# Reshaping a Nanobody Interface, One Mutation at a Time

The target is an anti-sigma factor antagonist from *Amycolatopsis thermoflava*; the sequence shown may be one domain of it. Proteins of this family typically bind anti-sigma factors and so help release the sigma factors they hold. The binder is a nanobody, a single antibody domain that reaches its target mostly through three loops, CDR1, CDR2 and CDR3.

Target sequence: MEGSERQREWPQDVWDVAAVTVEHVDTIVVVTARGDFDLVTVPRLRAALAQALAGEPSPAVLVVDLTEVTFFGAAAMAALLEAGEIGGESTELRLAASEQSQRFLRIGGLDQIFTLYRSLEGALST

Starting nanobody sequence: EVQLVESGGGLVQAGGSLRLSCVASGITFGLELMAWYRQPPGNERDWVATITSELTGYADSVKGRFTVSRDNAKNTLYLQMNSLEPEDTATYYCWDASFEIWGQGTLVTVSS

Computed backbone of the complex, before any changes:
Amino acid sequence: MEGSERQREWPQDVWDVAAVTVEHVDTIVVVTARGDFDLVTVPRLRAALAQALAGEPSPAVLVVDLTEVTFFGAAAMAALLEAGEIGGESTELRLAASEQSQRFLRIGGLDQIFTLYRSLEGALST
Amino acid sequence: EVQLVESGGGLVQAGGSLRLSCVASGITFGLELMAWYRQPPGNERDWVATITSELTGYADSVKGRFTVSRDNAKNTLYLQMNSLEPEDTATYYCWDASFEIWGQGTLVTVSS
């Protein structure tokens, strides 16, 4: 009883500047990111994307929910491109992102490679 | 302090080739992400190509004809443009994602 409650009360913002989770929603795998993703923190995102894509069978659709990301740098953009390459023709990669993050993604050309959505709900709808 | 300078543009006949260079100063290139854009006369800037440490991506209009590469020792990004068409006429810009900066551009004119 005591251990899990103490862990949940641990200050996440101090320890986890960047958090990434992997969930399954029906046949779709969702990778959710929150916080700042720069060169130091992006390995967490890379690991989650690799985990999501390594499923057997690999997912037909992978949604990356970036709507709670506060900073999304060049390293994070590169990680998304790498995930697209790993998924290839087997996995459709969809990105949900804030308007600010979408501006940065568009300058990097990712809007021409992936479909961008304004919300997780939108990305989960066919 | 960080600057990107494009070069290699010029006038070329349709079907010809050019190689553009983009030299970064004030930093060593990061291995993260850089891109080429182009702005045709009187039009918006269009994405052309993106390069990371691991892979490259291209706009459909240039796929198979253009190749992006880099030489980290020379701090230089390249765009090899083959089978040029008049529609490729534009000012070409390089962009660096880490510093969010643009170069000044180099003009490419493809005559029919």

Residues are numbered sequentially along each chain, so the nanobody's numbers will not match standard antibody schemes. Every structure and every outcome below is computed by a prediction model, and none has been tested in the laboratory.

## The site

The nanobody sits across two neighboring parts of the target. One is a helix that offers small and greasy residues, A74, A75, M77 and A78, and then turns acidic at E82 and E85. The other runs from F104 through R106, I107, G108 and G109 to Q112 and I113.

In the starting design, CDR1 places E32 against the target's A74 and A75, and L33 against its M77. CDR2 runs along the helix: T52 meets A78, E54 meets E82, and L55 meets E82 and E85. The side chain of T50 hydrogen-bonds to the backbone of the target's G108. In CDR3, W95 lies against F104, I107 and G108, while A97 touches A74 and E100 touches F104. Framework residues Y37, W47 and W102 complete the contact with the second region.

Each design below is made from the parent, meaning the best design so far, and is compared with it.

## 1. E54V

This mutation replaces an acidic CDR2 residue with a small, greasy one. In the parent, the binder's E54 rests against the target's E82, an acid facing an acid.

Computed binding stays about the same, and the parent is unchanged. V54 still touches E82, while the neighboring L55 loses its own contact with that residue. Removing a negative charge beside E82 might be expected to help, but any such benefit is too small to show here.

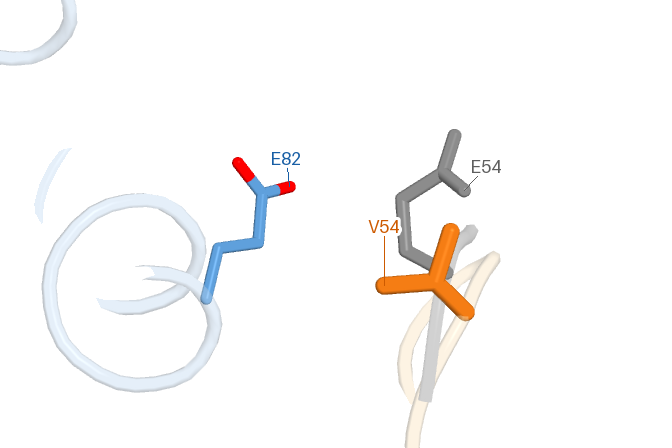
E54V in close-up, with the old side chain gray, the new one orange and the target's E82 blue. Only one of the repeated predictions is pictured each time, with dashes for its possible hydrogen bonds; the text follows the consensus of the predictions, so the two can differ.

## 2. L55V

Next door in CDR2, L55 is shortened to V, which is still greasy but smaller. The parent's L55 lies against the target's E82 and E85.

Computed binding goes up, and the design with V55 becomes the parent. The contacts do not explain why: V55 keeps E82 but gives up E85, and the binder's W102 lets go of the target's I107. Perhaps a smaller side chain simply fits this spot more easily.

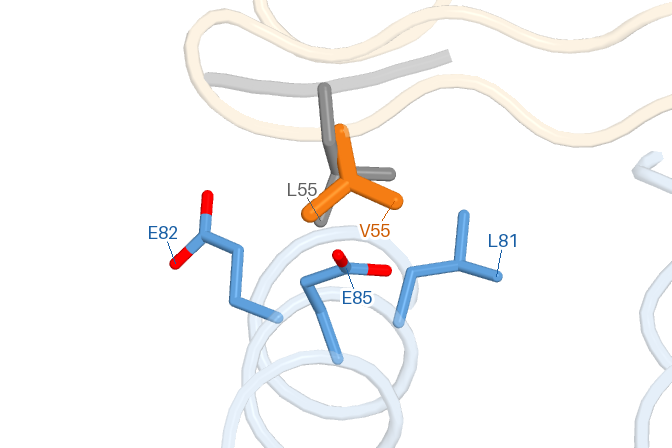
L55V in close-up, with the target's L81, E82 and E85.

## 3. G30P + S98D

Two mutations arrive together. G30, in CDR1, has no steady contact with the target. S98, in CDR3, only grazes the target's A74. The first becomes the rigid residue P, and the second becomes the acid D.

This design is more likely to bind, by the model, and both mutations pass into the parent. Yet P30 still has no steady partner, and D98 meets A74 as lightly as S98 did. The contacts leave the gain unexplained, and it cannot be divided between the two mutations.

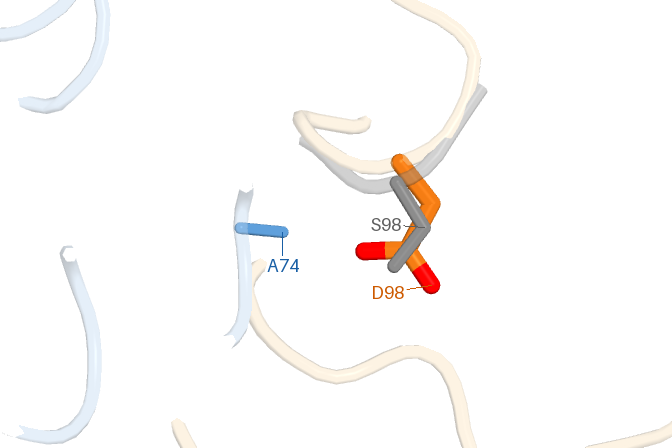
S98D in close-up, with the target's A74.

## 4. T56S

T56, in CDR2, has no steady contact with the target. The mutation to S keeps the side chain polar and makes it slightly smaller.

Predicted affinity rises, and S56 joins the parent. The new residue does not touch the target either. The differences appear elsewhere in the binder: L33 now also reaches the target's A78, and T52 forms a hydrogen bond with E82. The smaller residue may let CDR2 settle a little differently, though the contacts alone cannot show that.

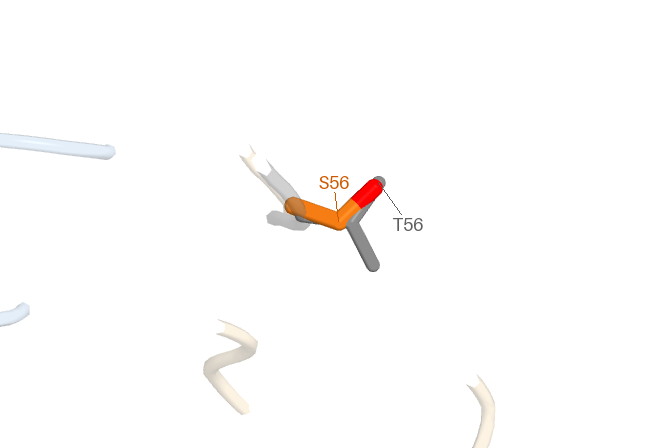
T56S in close-up, where no target residue is close enough to be drawn.

## 5. A97Y

Here a very small CDR3 residue becomes a large aromatic one. The parent's A97 lies against the target's A74.

Computed binding falls sharply, so A97 stays in the parent. On paper Y97 looks well connected: it hydrogen-bonds to the backbone of the target's F72 and touches G73, A74, M77 and F104. Meanwhile E32 loses A75, L33 trades A78 for A74, and T52 loses its hydrogen bond to E82. The likely reason is size, with the bulky ring gaining contacts of its own while disturbing those around it.

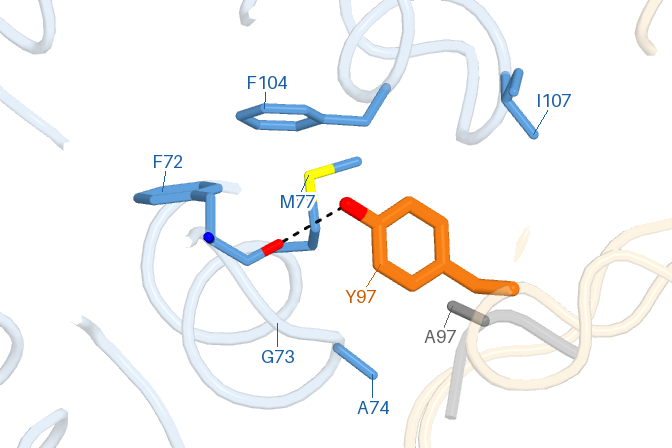
A97Y in close-up, with the target's F72, G73, A74, M77, F104 and I107.

## 6. G57A

G57, near the end of CDR2, has no side chain and only brushes the target's I113. The mutation to A adds a single methyl group.

The model now rates binding as more likely, and A57 enters the parent. It makes a proper contact with I113. Elsewhere A97 picks up the target's F104, while W95 loses G108. A small greasy group beside a greasy isoleucine is a plausible source of the gain.

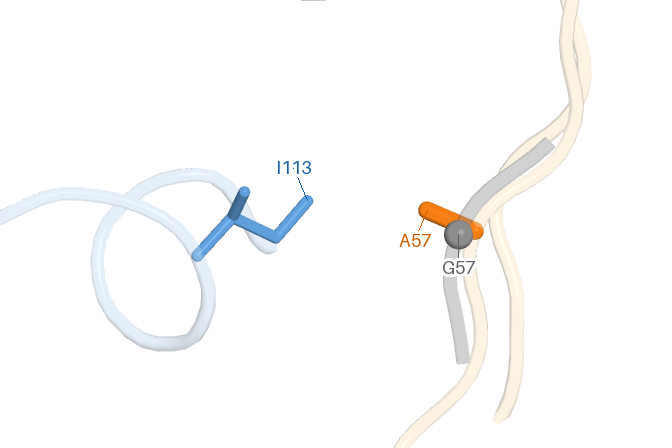
G57A in close-up, with the target's I113.

## 7. L33T + A97L

This design changes CDR1 and CDR3 together. L33, which lies against the target's M77, becomes the smaller, polar T. A97, which touches A74 and F104, becomes the larger, greasy L.

Predicted affinity drops by a wide margin, and the parent keeps L33 and A97. T33 turns to A74, touching it and hydrogen-bonding to its backbone, and no longer meets M77. L97 reaches A74 and M77 but not F104. The binder's E32 also loses A75, and W95 loses F104. A polar residue in place of a greasy one and added bulk at 97 could each contribute, but this design cannot separate them.

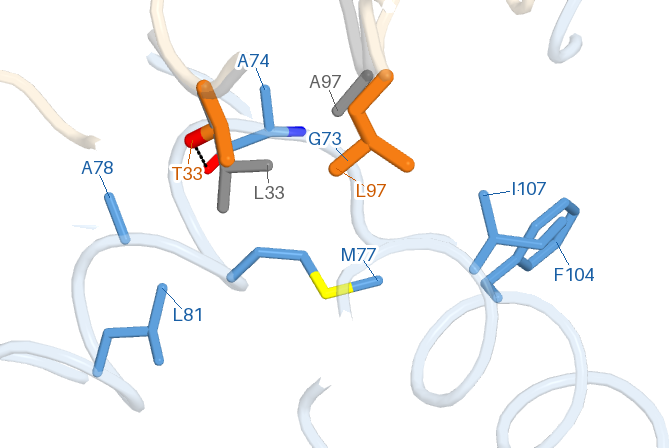
L33T and A97L in close-up, with the target's G73, A74, M77, A78, L81, F104 and I107.

## 8. E32S + S53R

In CDR1, the acidic E32, which lies against the target's A74 and A75, becomes the small, polar S. In CDR2, S53, which sits at the edge of contact with E82, becomes the long, positively charged R.

Computed binding goes up, and both mutations are carried forward. S32 touches the same two alanines as E32 did, and R53 remains at the fringe near E82. The binder's T50 and T52 both gain contact with the target's L81. A positive charge near the acidic E82 may help, but the two mutations came together and neither can claim the gain.

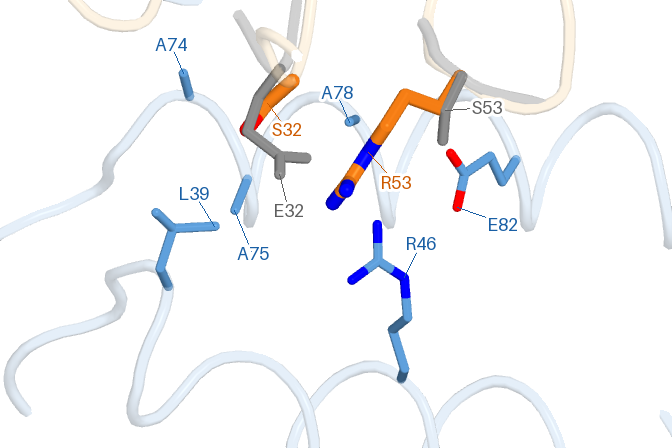
E32S and S53R in close-up, with the target's L39, R46, A74, A75, A78 and E82.

## 9. E54Q + V55T

Two neighbors in CDR2 change. E54, against the target's E82, becomes its uncharged counterpart Q. V55, which now touches L81, E82 and E85, becomes T, similar in size but polar.

The model sees no real difference, and the parent stands. Q54 and T55 keep every contact of the residues they replace. At this edge of the site, similar size seems to be enough for the pair to be tolerated.

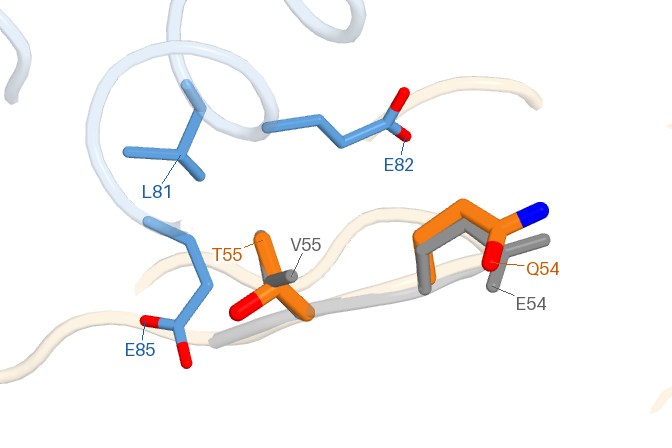
E54Q and V55T in close-up, with the target's L81, E82 and E85.

## 10. D98V

D98, in CDR3, now has a settled contact with the target's A74. The mutation swaps this acid for the greasy V.

This design is much less likely to bind, by the model, and D98 remains in the parent. V98 only skims A74. Other parts of the binder loosen too: T50 loses L81, T52 loses its hydrogen bond to E82, and W95 loses M77. The loss suggests that a polar or charged residue matters at 98, although the contacts show no charged partner for it on the target.

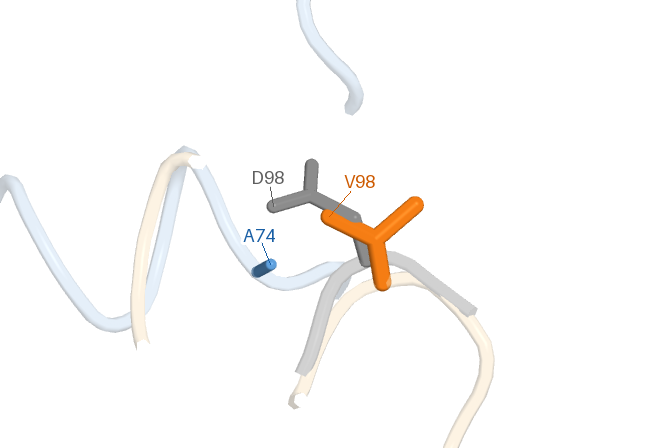
D98V in close-up, with the target's A74.

## 11. T52K + D98N

T52 sits in the middle of CDR2's contact with the helix, touching the target's A78, L81 and E82 and hydrogen-bonding to E82. It becomes the long, positive K. At the same time D98, against A74, becomes N, which is close in size but uncharged.

Computed binding falls steeply, and neither mutation is kept. The model cannot settle on how this nanobody would sit, so there are no new contacts to interpret. The long K52 may be too large for its place, but with D98N also present the cause stays open.

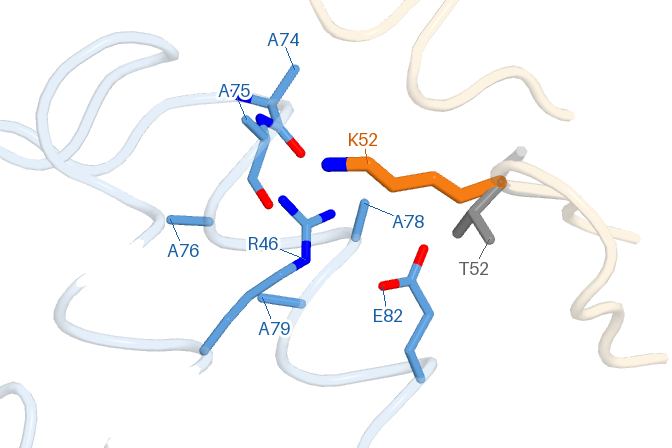
T52K laid onto the earlier design's pose, with the target's R46, A74, A75, A76, A78, A79 and E82.

## 12. L33F + T52R

L33, against the target's M77 and A78, becomes the bulkier, aromatic F. T52, with its contacts to A78, L81 and E82 and its hydrogen bond to E82, becomes the long, positive R.

Predicted affinity falls by a large amount, and the parent does not change. Again the model offers no placement it trusts, so the new side chains have no contacts to read. Both mutations add bulk against the helix, which may be the difficulty, but their effects cannot be separated.

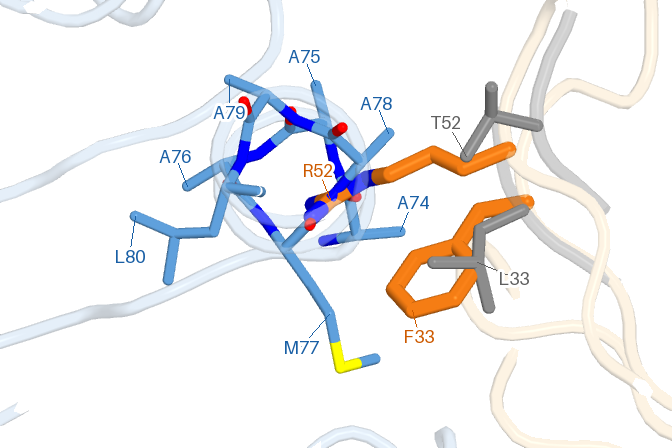
L33F and T52R laid onto the earlier design's pose, with the target's A74, A75, A76, M77, A78, A79 and L80.

## 13. A97E

A97, which touches the target's A74 and F104, is replaced by E, which is longer and negatively charged.

The design is less likely to bind, by the model, and A97 is retained. E97 reaches A74 and M77 but gives up F104. L33 loses A78, and the framework residue Y37 loses both its contact with I107 and its hydrogen bond to the backbone of R106. A larger, charged side chain probably suits these greasy surroundings poorly.

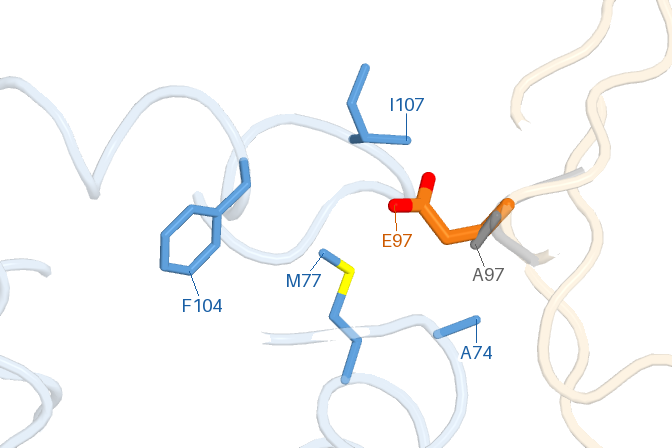
A97E in close-up, with the target's A74, M77, F104 and I107.

## 14. L33Y

L33 is changed on its own, from a greasy residue to a larger aromatic one that can also hydrogen-bond. In the parent it touches the target's M77 and A78.

Computed binding goes down, and L33 stays. Y33 nevertheless touches A74, M77, A78, L81, G108 and L110 and hydrogen-bonds to the backbone of G108, while Y37 gains a hydrogen bond to the backbone of G109. The contact list would suggest the opposite result. The extra size may carry a cost that such a list does not capture.

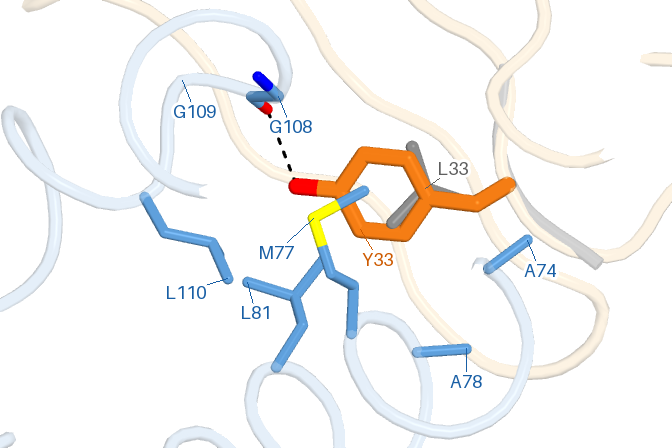
L33Y in close-up, with the target's A74, M77, A78, L81, G108, G109 and L110.

## 15. S32E + E54R

S32, against the target's A74 and A75, returns to the E of the starting design. E54, against E82, becomes the positively charged R.

Predicted affinity holds level, and the parent is kept. E32 touches the same alanines as S32, and R54 still meets E82. Pairing a positive charge with the acidic E82 brings no visible benefit here, though an opposing effect from E32 could be hiding one.

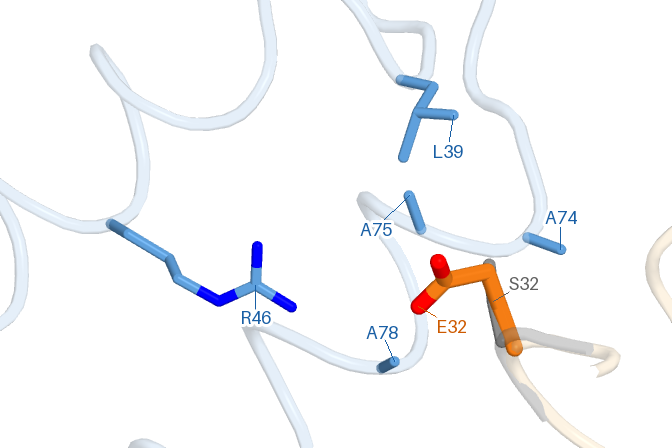
S32E in close-up, with the target's L39, R46, A74, A75 and A78.

## 16. T52K

K replaces T52 again, this time with D98 left in place. The parent's T52 touches the target's A78, L81 and E82 and hydrogen-bonds to E82.

The model rates this design as far less likely to bind, and T52 remains. As before, no trustworthy placement emerges. This mutation alone is therefore enough to cause a large predicted loss. A positive charge might have been expected to favor E82, so the length of K52 is the likelier problem.

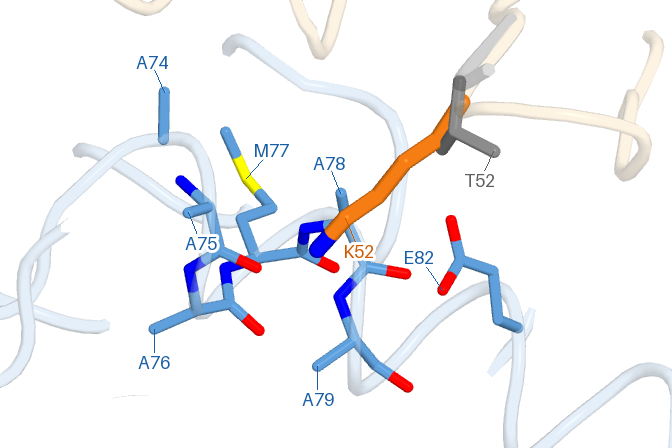
T52K laid onto the earlier design's pose, with the target's A74, A75, A76, M77, A78, A79 and E82.

## 17. A57V

A57, which touches the target's I113, grows into the larger, still greasy V.

Computed binding barely moves, and A57 stays in the parent. V57 keeps I113 and adds L81. The extra greasy surface is accepted but earns nothing noticeable, so the useful size at this position may already have been reached.

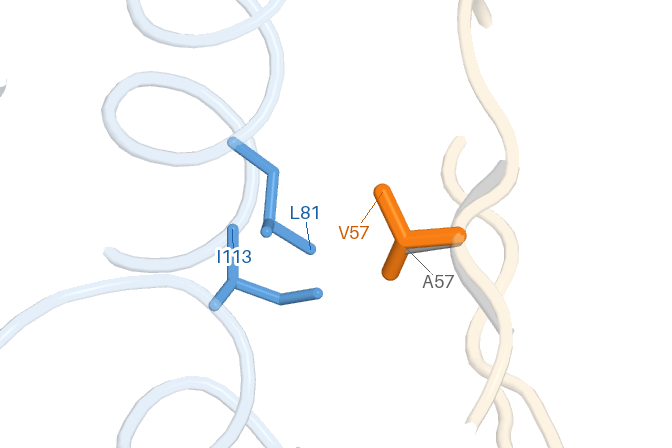
A57V in close-up, with the target's L81 and I113.

## 18. T52I

T52 becomes I, which is a little larger and entirely greasy. The residue it replaces touches the target's A78, L81 and E82 and hydrogen-bonds to E82.

Predicted affinity falls sharply, and the parent stands. I52 touches M77, A78 and L81 but loses E82 altogether, hydrogen bond included. Around it, S32 loses A74, L33 loses A78, and W47 loses I113. The likely reason is lost polarity, since I cannot make the hydrogen bond that T made.

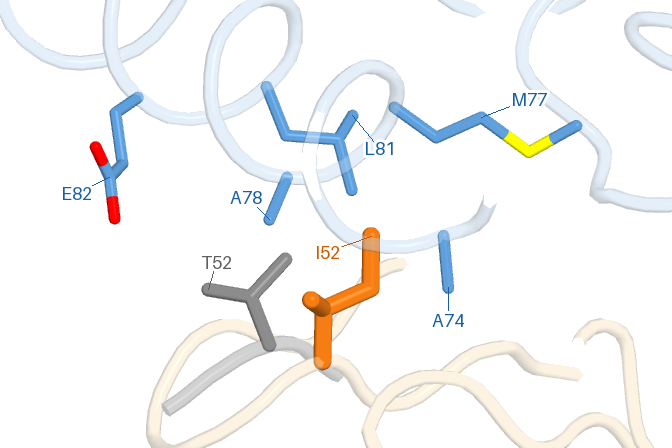
T52I in close-up, with the target's A74, M77, A78, L81 and E82.

## The final design

The best design overall is the parent that emerged from E32S + S53R. It also carries G30P, L55V, T56S, G57A and S98D, and its computed binding is far above that of the starting nanobody. The model is confident in its predicted interface.

Final nanobody sequence: EVQLVESGGGLVQAGGSLRLSCVASGITFPLSLMAWYRQPPGNERDWVATITREVSAYADSVKGRFTVSRDNAKNTLYLQMNSLEPEDTATYYCWDADFEIWGQGTLVTVSS

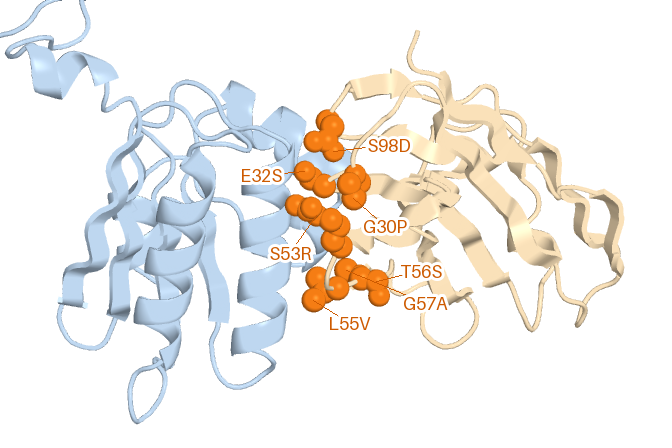
The whole final complex, with the target pale blue, the binder pale orange and the side chains that differ from the start shown as orange spheres.

## What this target wants from a binder

The predictions favor a nanobody that fits closely against the alanine-rich helix. Position 52 is the most demanding. It wants a small, polar T that can touch A78 and L81 and hydrogen-bond to E82. K alone and I alone both bring large predicted losses, so avoid both long, charged side chains and purely greasy ones here.

Position 97 wants to stay as small as A. Y and E each lower predicted binding when tried alone, and L does so alongside L33T. Position 33 favors L against M77 and A78. Y alone is worse, while T and F were tried only with other mutations and are less certain guides.

At position 98, D is strongly preferred to V. Whether N would serve is unknown, because it was tried only with the damaging T52K. Position 57 gains from a small greasy A beside I113, and growing to V adds nothing clear.

The edge near E82 and E85 is more forgiving. At 55, V is favored over L, and T appears tolerable alongside E54Q. At 54, greasy, neutral and positive residues all come out level with E, although only V was tested alone. Position 32 accepts S or E, again judged from paired mutations. R at 53 belongs to a favorable pair but is unproven by itself.

Among the residues never varied, T50, Y37, W47, W95 and E100 keep contacts with the target's second region in the final design, so they are sensible ones to preserve. S at 56 also helps in the model without touching the target, and P at 30 came with a favorable pair, so residues outside the contact surface deserve attention too.

The broadest lesson is to be wary of counting contacts. Y at 97 and Y at 33 both reach more of the target, yet both are predicted to bind less well. For this helix, the predictions favor small side chains that fit over large ones that reach.